User: What is the target, and where does the binder sit?

Advisor: The target is a terminase small subunit, or possibly one domain of it. The site is mostly helical, with many acidic side chains around patches of leucine and aromatic residues. Nothing here is measured: both the structures and the effects of edits are computed predictions.

User: Here is the target: MPYQNFLREGAGSMAKTASNHSKAHMDNMNKKAAAAHKKQTIERIKAFLKQSEEYFDVQDRLEQAYSEAGLANAMRWTVQRLQGDYDYNDGREAEVVEAQVEAFEAGDEEIDDPRCVMSYYVRLAYQRIQEQIDTSPIYQEKGMVTRGIFLNKQKRLGGYQDKQETRQDISVNVTFGDGVDASDFK

And the starting design, a 65-residue minibinder: SAAADEFIEAVEARAKEDGEGAFKAARRRARRILRRSPSQEAHRLYNRVTREFIIYRERVKRRDQ

Co-folded model of the target and the binder:
């Protein structure tokens, strides 16, 4: 009688099948959780773009300086979270980051690393704060010059500079956007 | 900014014929401007174009459903 053979094969097959079913179930749940997290991050990027621009617009209207803490507060984030998202792209090649940003802006749902895209826009927001420190009359007033010099020495605010020609009349180039091609800027 | 509003209006008018291609071109132009001269105006334009493109894509997606 192949009874032990049936029991051994049946028991082993049943245990192996149950183990494989449980593993497949857990793998499926992990995939769904990861996809949900990516989708949530994508929505946070959209919120960041909107809320950060609202912050900058409010500061402009009130003629008040931009700040790291002000931006974080407007997002209802800690400064540490904002800095963490900034730092996320440290060491990444720009081409890799830009490809993911292009996919995000095209509406692709298969973005490998949405936090990379968040970091890109966070860094742009820091660049915007830095540009105000460098050029705004706010920092030309007596008493604010020292604050501007101090802020320029901060890693995230003073470490980014575009030393290229800042010079061209951007407002002229922007205002003829009636299909005039970008070759005017090359 | 009035310049950004005028630019977006032109892009939206173009999009009636070219669809999302108009926004893709506008985004590339705004990004090039930002790269050459990262002024407050250039930053505002790039953010605005990015947000309007996202809104446009979401609107088209809903319409096609």
């Amino acid at each position: 009688m192949p009874y032990q053979n049936f029991l051994r094969e049946g028991a082993g097959s049943m245990a192996k099948t149950a183990s494989n079913h449980s593993k497949a179930h857990m793998d499926n749940m992990n995939k769904k959780a990861a996809a949900a997290h990516k989708k949530q991050t994508i929505e946070r990027i959209k919120a960041f773009l909107k809320q950060s621009e609202e912050y900058f617009d409010v500061q402009d209207r009130l003629e008040q300086a931009y700040s790291e803490a002000g931006l974080a507060n407007a997002m209802r984030w800690t400064v540490q979270r904002l800095q963490g998202d900034y730092d996320y792209n440290d060491g990444r090649e720009a081409e890799v980051v830009e490809a993911q940003v292009e996919a995000f802006e095209a509406g692709d749902e298969e973005i490998d690393d949405p936090r990379c895209v968040m970091s890109y826009y966070v860094r742009l927001a820091y660049q915007r704060i830095q540009e105000q420190i460098d050029t705004s009359p706010i920092y030309q007033e007596k008493g604010m010059v020292t604050r501007g010099i101090f802020l320029n020495k901060q890693k995230r605010l003073g470490g980014y500079q575009d030393k290229q020609e800042t010079r061209q009349d951007i407002s002229v180039n922007v205002t003829f956007g009636d299909g005039v091609d970008a070759s005017d800027f090359k | 900014s009035a310049a950004a509003d005028e630019f977006i209006e032109a892009v939206e008018a173009r999009a009636k014929e070219d669809g999302e291609g108009a926004f893709k071109a506008a985004r590339r132009r705004a990004r090039r401007i930002l790269r050459r001269s990262p002024s407050q105006e250039a930053h505002r334009l790039y953010n605005r174009v990015t947000r309007e493109f996202i809104i446009y894509r979401e609107r088209v997606k809903r319409r096609d459903q």

How does it meet the target?

Advisor: Mainly through its third helix, which runs from Q40 to K61, with help from the second. Each variant is compared with the parent, the best design so far.

User: What does A3Q/R36D/E58T do? Binder A3 grazes target V174, R36 has no steady partner, and E58 forms a salt bridge with target K46.

Advisor: It underperforms in silico. None of the new residues holds a steady contact, the pose shifts, and binder K61 loses its salt bridge to target E109. Losing those charge pairs probably contributes.

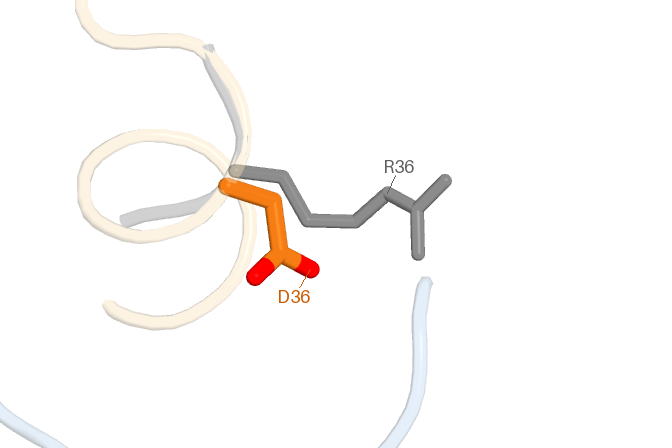
R36D, with the old binder overlaid on the new pose and no target residue near enough to draw; close-ups show old side chains in gray, new ones in orange and target residues in blue. Here and below, any dashes link polar atoms that lie close in one sampled model; the discussion ignores those that don't recur across predictions.

User: And R31K/S39T/E41D? Binder R31 pairs with target E98 and E102, loop residue S39 brushes target E131 and I170, and E41 has no steady contact.

Advisor: This variant outperforms the parent in silico and replaces it. K31 only skims target E98 and Y120, T39 brushes E131, and D41 stays free. The pose shifts, and binder R57 now packs against target A106. These contacts do not clearly explain the gain.

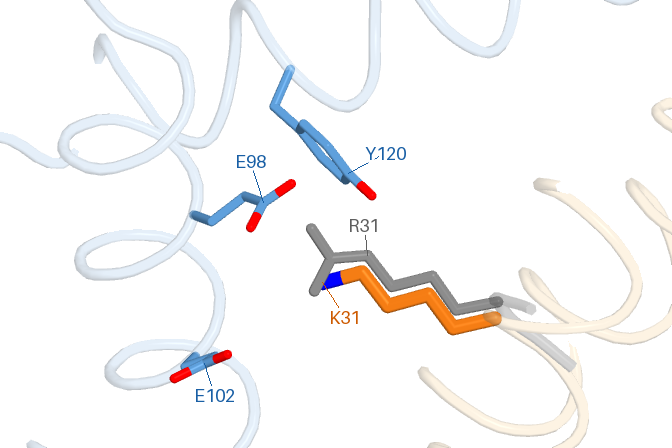
R31K with target E98, E102 and Y120.

User: What about K24R/H43F? Binder K24 has no steady partner, while H43 rests against target L124, Q127 and R128.

Advisor: In silico, the pair underperforms. R24 grazes target A106, and F43 keeps Q127 and R128 but leaves L124. Binder N47 gains a hydrogen bond to target E53. Histidine may simply fit this spot better than phenylalanine.

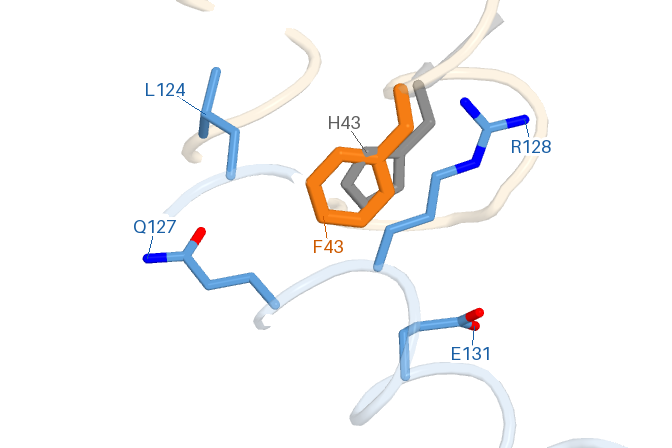
H43F with target L124, Q127, R128 and E131, the old binder overlaid on the new pose.

User: H43S/I54R changes that histidine along with binder I54, which packs against target K46 and F104. What happens?

Advisor: It underperforms by a wide margin in silico, with no reliable placement on the target. Serine probably leaves a gap, while arginine brings positive charge to a nonpolar contact beside a lysine.

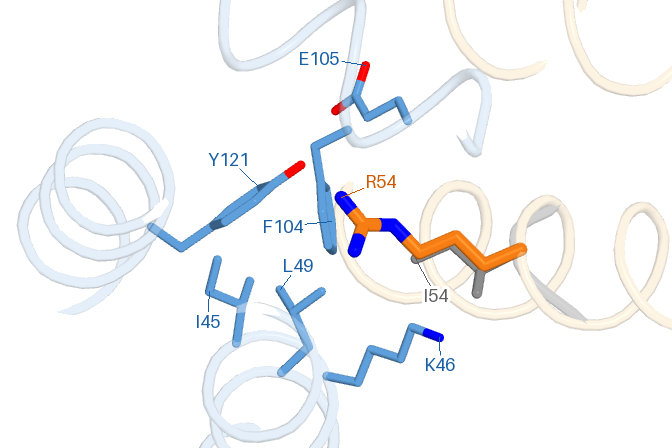
I54R on the parent's pose, with target I45, K46, L49, F104, E105 and Y121.

User: How does T39L/F53N fare? Binder T39 lightly touches target E131, and F53 just reaches target E105.

Advisor: The variant heavily underperforms in silico, and its position is uncertain. Such light contacts do not explain that. Asparagine is a poor helix former, so the binder's own fold might suffer.

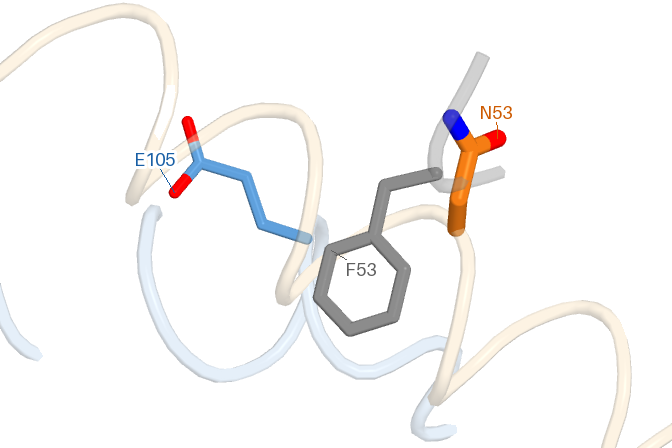
F53N on the parent's pose, with target E105.

User: And Q40N/H43Y/R51K? Binder Q40 hydrogen-bonds to target Y66, R128 and E131, H43 sits by target L124, and R51 lies against target L49 and K50.

Advisor: Together they underperform severely in silico, leaving no trustworthy pose. Asparagine may be too short for glutamine's hydrogen bonds, and tyrosine too large for the histidine's place.

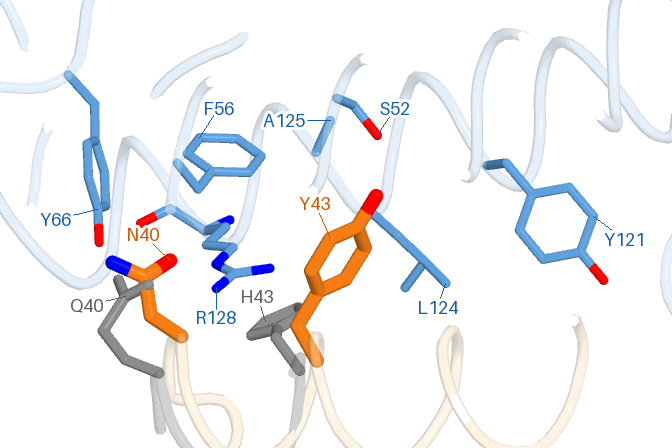
Q40N/H43Y on the parent's pose, with target S52, F56, Y66, Y121, L124, A125 and R128.

User: What of T39D/R57W/E58K? Binder T39 skims target E131, R57 packs on target A106 and G107 and hydrogen-bonds to the A106 backbone, and E58 pairs with target K46.

Advisor: It underperforms greatly in silico, without a dependable binding position. K58 would face a like charge, as might D39, and tryptophan is unlikely to reproduce arginine's reach to the backbone.

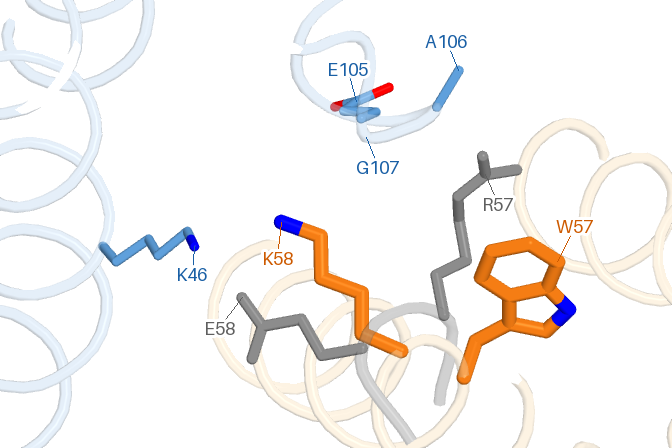
R57W/E58K on the parent's pose, with target K46, E105, A106 and G107.

User: What does L34R/Q40N/R57E do? Binder L34 packs against target L124, Q40 bonds to target Y66, R128 and E131, and R57 to the target's backbone.

Advisor: In silico it drastically underperforms, and no convincing complex emerges. Each edit is suspect: a leucine contact gains a charge, Q40 is shortened, and glutamate cannot donate a hydrogen bond to a backbone carbonyl.

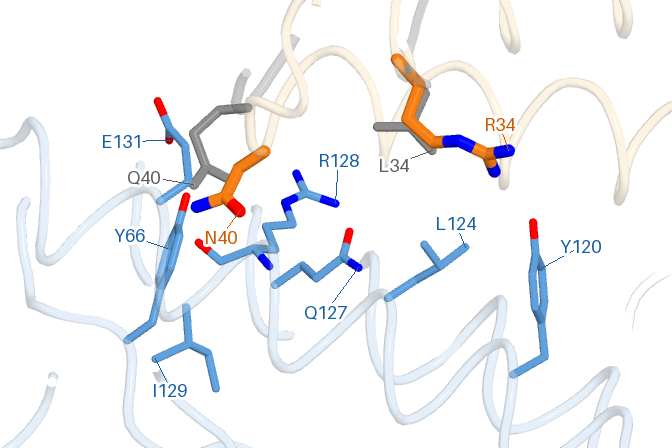
L34R/Q40N on the parent's pose, with target Y66, Y120, L124, Q127, R128, I129 and E131.

User: How about P38N/Y46L/N47D? Binder P38 grazes target E131. Y46 hydrogen-bonds to target E105 and Y120 and packs on L124, while N47 lies against target E53 and bonds to the L49 backbone.

Advisor: This set underperforms sharply in silico, with its placement unresolved. Leucine lacks tyrosine's hydroxyl, and aspartate is likely to be repelled by target E53.

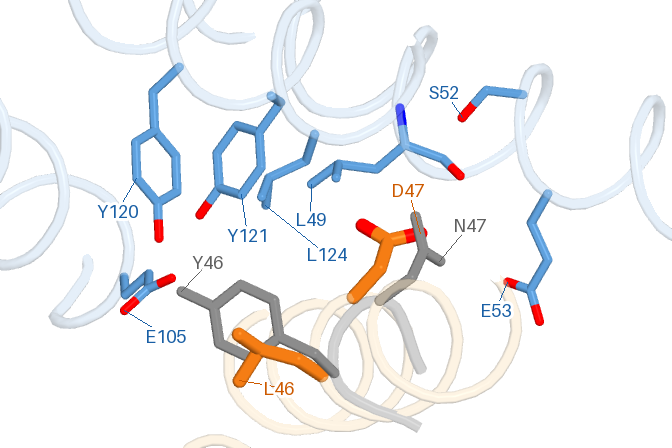
Y46L/N47D on the parent's pose, with target L49, S52, E53, E105, Y120, Y121 and L124.

User: And T50I/R51I? Binder T50 only brushes target L49, E105 and Y121, and R51 packs against target L49 and K50.

Advisor: The variant outperforms in silico and becomes the parent. I50 packs against target E105, and I51 against L49, K50 and E53. Binder N47 trades its earlier contacts for a hydrogen bond to target E53, R57 bonds to the E105 backbone, and Q40 loses its bond to the R128 side chain. Isoleucines plausibly cover the target's leucine and the carbon stems of its charged residues better, while removing a positive charge beside target K50.

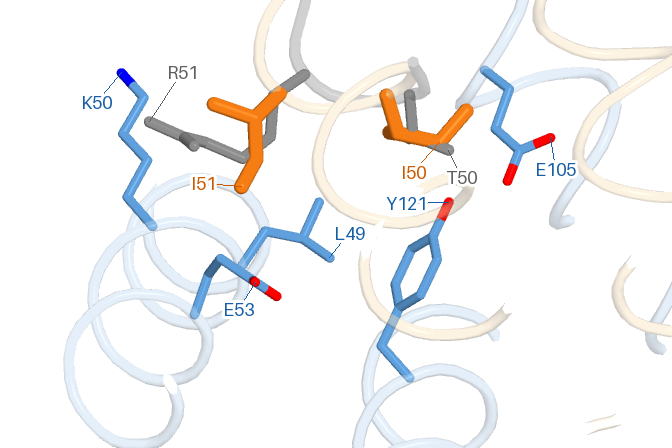
T50I/R51I with target L49, K50, E53, E105 and Y121.

User: What happens with K31H/P38I/R57G? In this parent, binder K31 forms a salt bridge with target E98, P38 skims target E131, and R57 bonds to the target's E105 backbone and packs on G107.

Advisor: It underperforms by a long way in silico. In a shifted pose, H31 hydrogen-bonds to target Y120, and I38 and K24 pack on target Q127 and A106 respectively. G57 holds nothing, and binder R44 loses a salt bridge to target E53. The lost charge pairs and a helix-loosening glycine probably outweigh the new contacts.

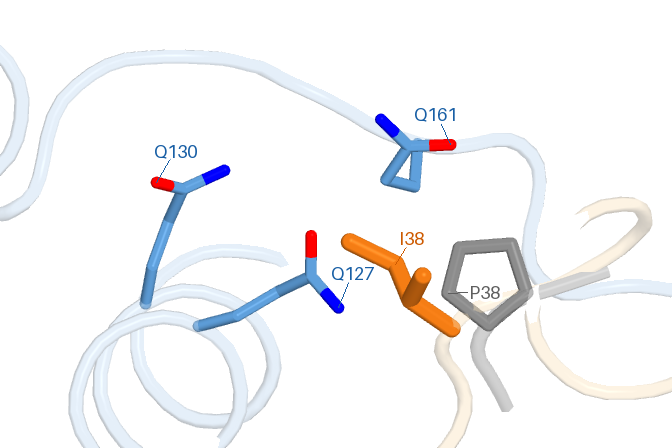
P38I with target Q127, Q130 and Q161, the old binder overlaid on the new pose.

User: And L34E/Q40E/Y46H? Binder L34 and Y46 both pack on target L124, Y46 bonds to target E105, and Q40 to target Y66, E131 and the R128 backbone.

Advisor: The result underperforms steeply in silico and cannot be placed with confidence. Polar replacements likely cover target L124 poorly, and E40 loses the amide donor while facing acidic E131.

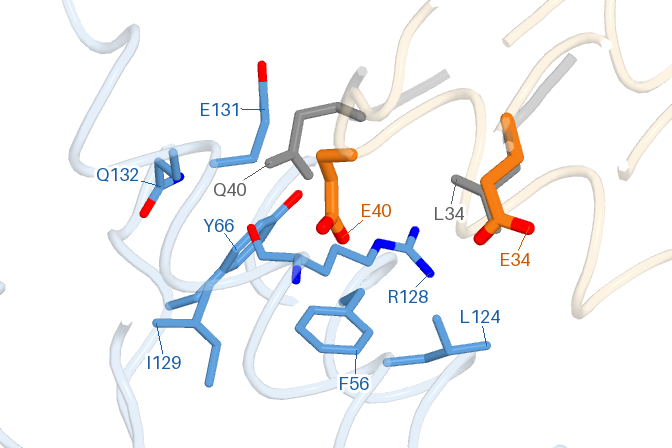
L34E/Q40E on the parent's pose, with target F56, Y66, L124, R128, I129, E131 and Q132.

User: What about I51V/R57Q? Binder I51 contacts target L49, K50 and E53, and R57 holds the target's E105 backbone and G107.

Advisor: It underperforms the parent in silico. V51 no longer reaches target E53, and Q57 merely brushes A106 and G107. The pose shifts: binder K31 and E58 gain salt bridges to target E105 and K50 respectively, but I54 leaves target F104. Both replacements may be too short.

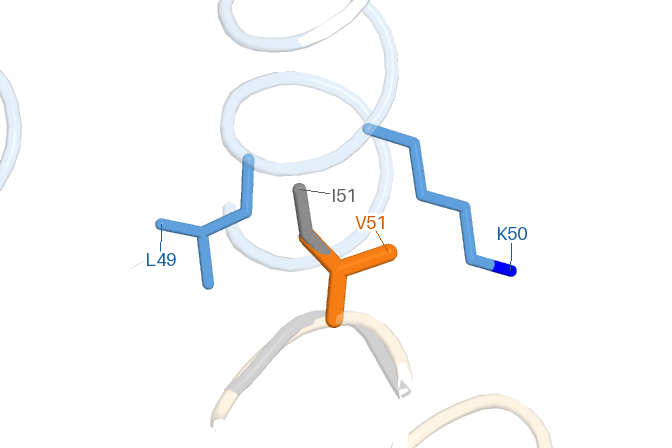
I51V with target L49 and K50, the old binder overlaid on the new pose.

User: How does K31W/E58Y do? Binder K31 pairs with target E98, and E58 now only grazes target K46.

Advisor: In silico, this variant underperforms substantially. W31 skims target Y120, and Y58 finds no steady partner. As the pose shifts, binder Y46 gains a hydrogen bond to target Y120, but I51 loses target K50. An aromatic ring seems a poor substitute for positive charge near target E98.

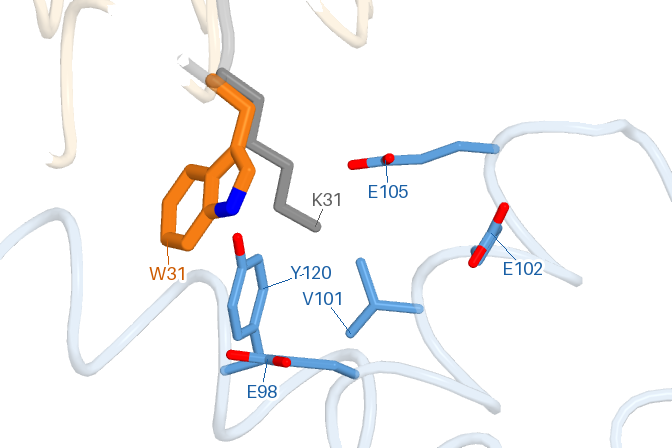
K31W with target E98, V101, E102, E105 and Y120.

User: And T39Y/H43W/N47K? Binder T39 brushes target E131, H43 packs on target L124, Q127 and R128, and N47 hydrogen-bonds to target E53.

Advisor: It heavily underperforms in silico. Y39 has no steady contact, W43 keeps only target L124, and K47 packs on L49 and E53 without a salt bridge. The pose moves, breaking binder K31's link to target E98, Q40's to the R128 backbone and Y46's to L124, and bringing E58 near the target's like-charged E43. Tryptophan's bulk may be displacing the helix.

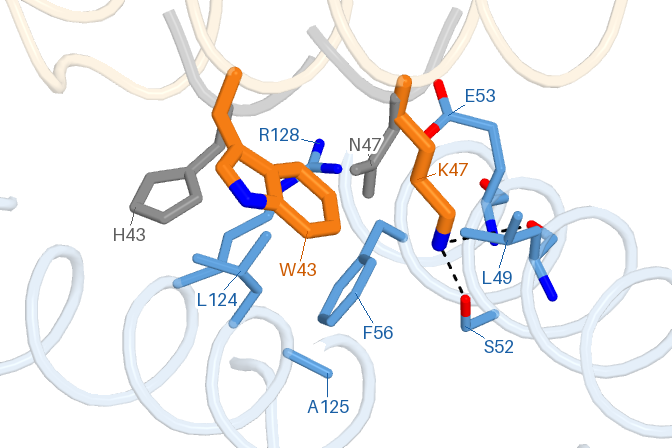
H43W/N47K with target L49, S52, E53, F56, L124, A125 and R128.

User: Which design is best overall?

Advisor: The one carrying R31K/S39T/E41D and T50I/R51I. It far outperforms the start in silico, and its interface is predicted with confidence.

Its sequence is: SAAADEFIEAVEARAKEDGEGAFKAARRRAKRILRRSPTQDAHRLYNRVIIEFIIYRERVKRRDQ

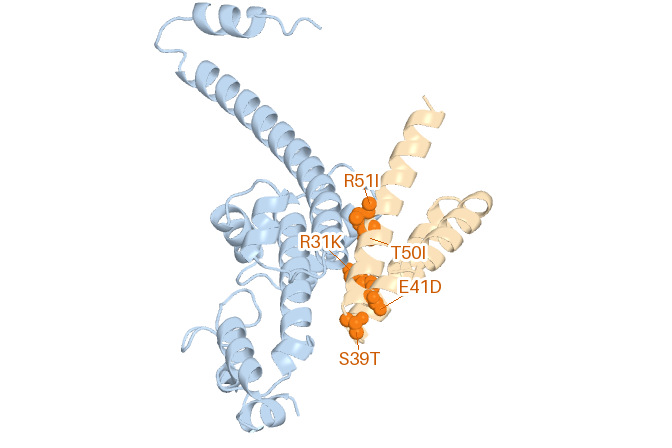
The final complex, with the target pale blue, the binder pale orange and side chains that differ from the start as orange spheres.

User: So what does this target want from a binder?

Advisor: Edits always come in groups, so individual preferences are inferences. The predictions favor nonpolar side chains along the middle of the interface: binder L34 on target L124, I50 on E105, I51 on L49, and I54 on F104.

They also favor polar groups of the right reach: binder Q40 for target Y66, E131 and the R128 backbone, H43 against L124, Q127 and R128, Y46 for E105, N47 for E53, and R57 for the E105 backbone.

Around these, positive charges meet the target's acids: binder R27 with E102 and E105, K31 with E98, R44 with E53, D57 and D60, and K61 with E109.

On the binder, the predictions argue against charging positions 34 or 54, placing acids at 40 or 47, swapping H43 for a smaller or bulkier residue, losing the positive charge at 31, or replacing R57.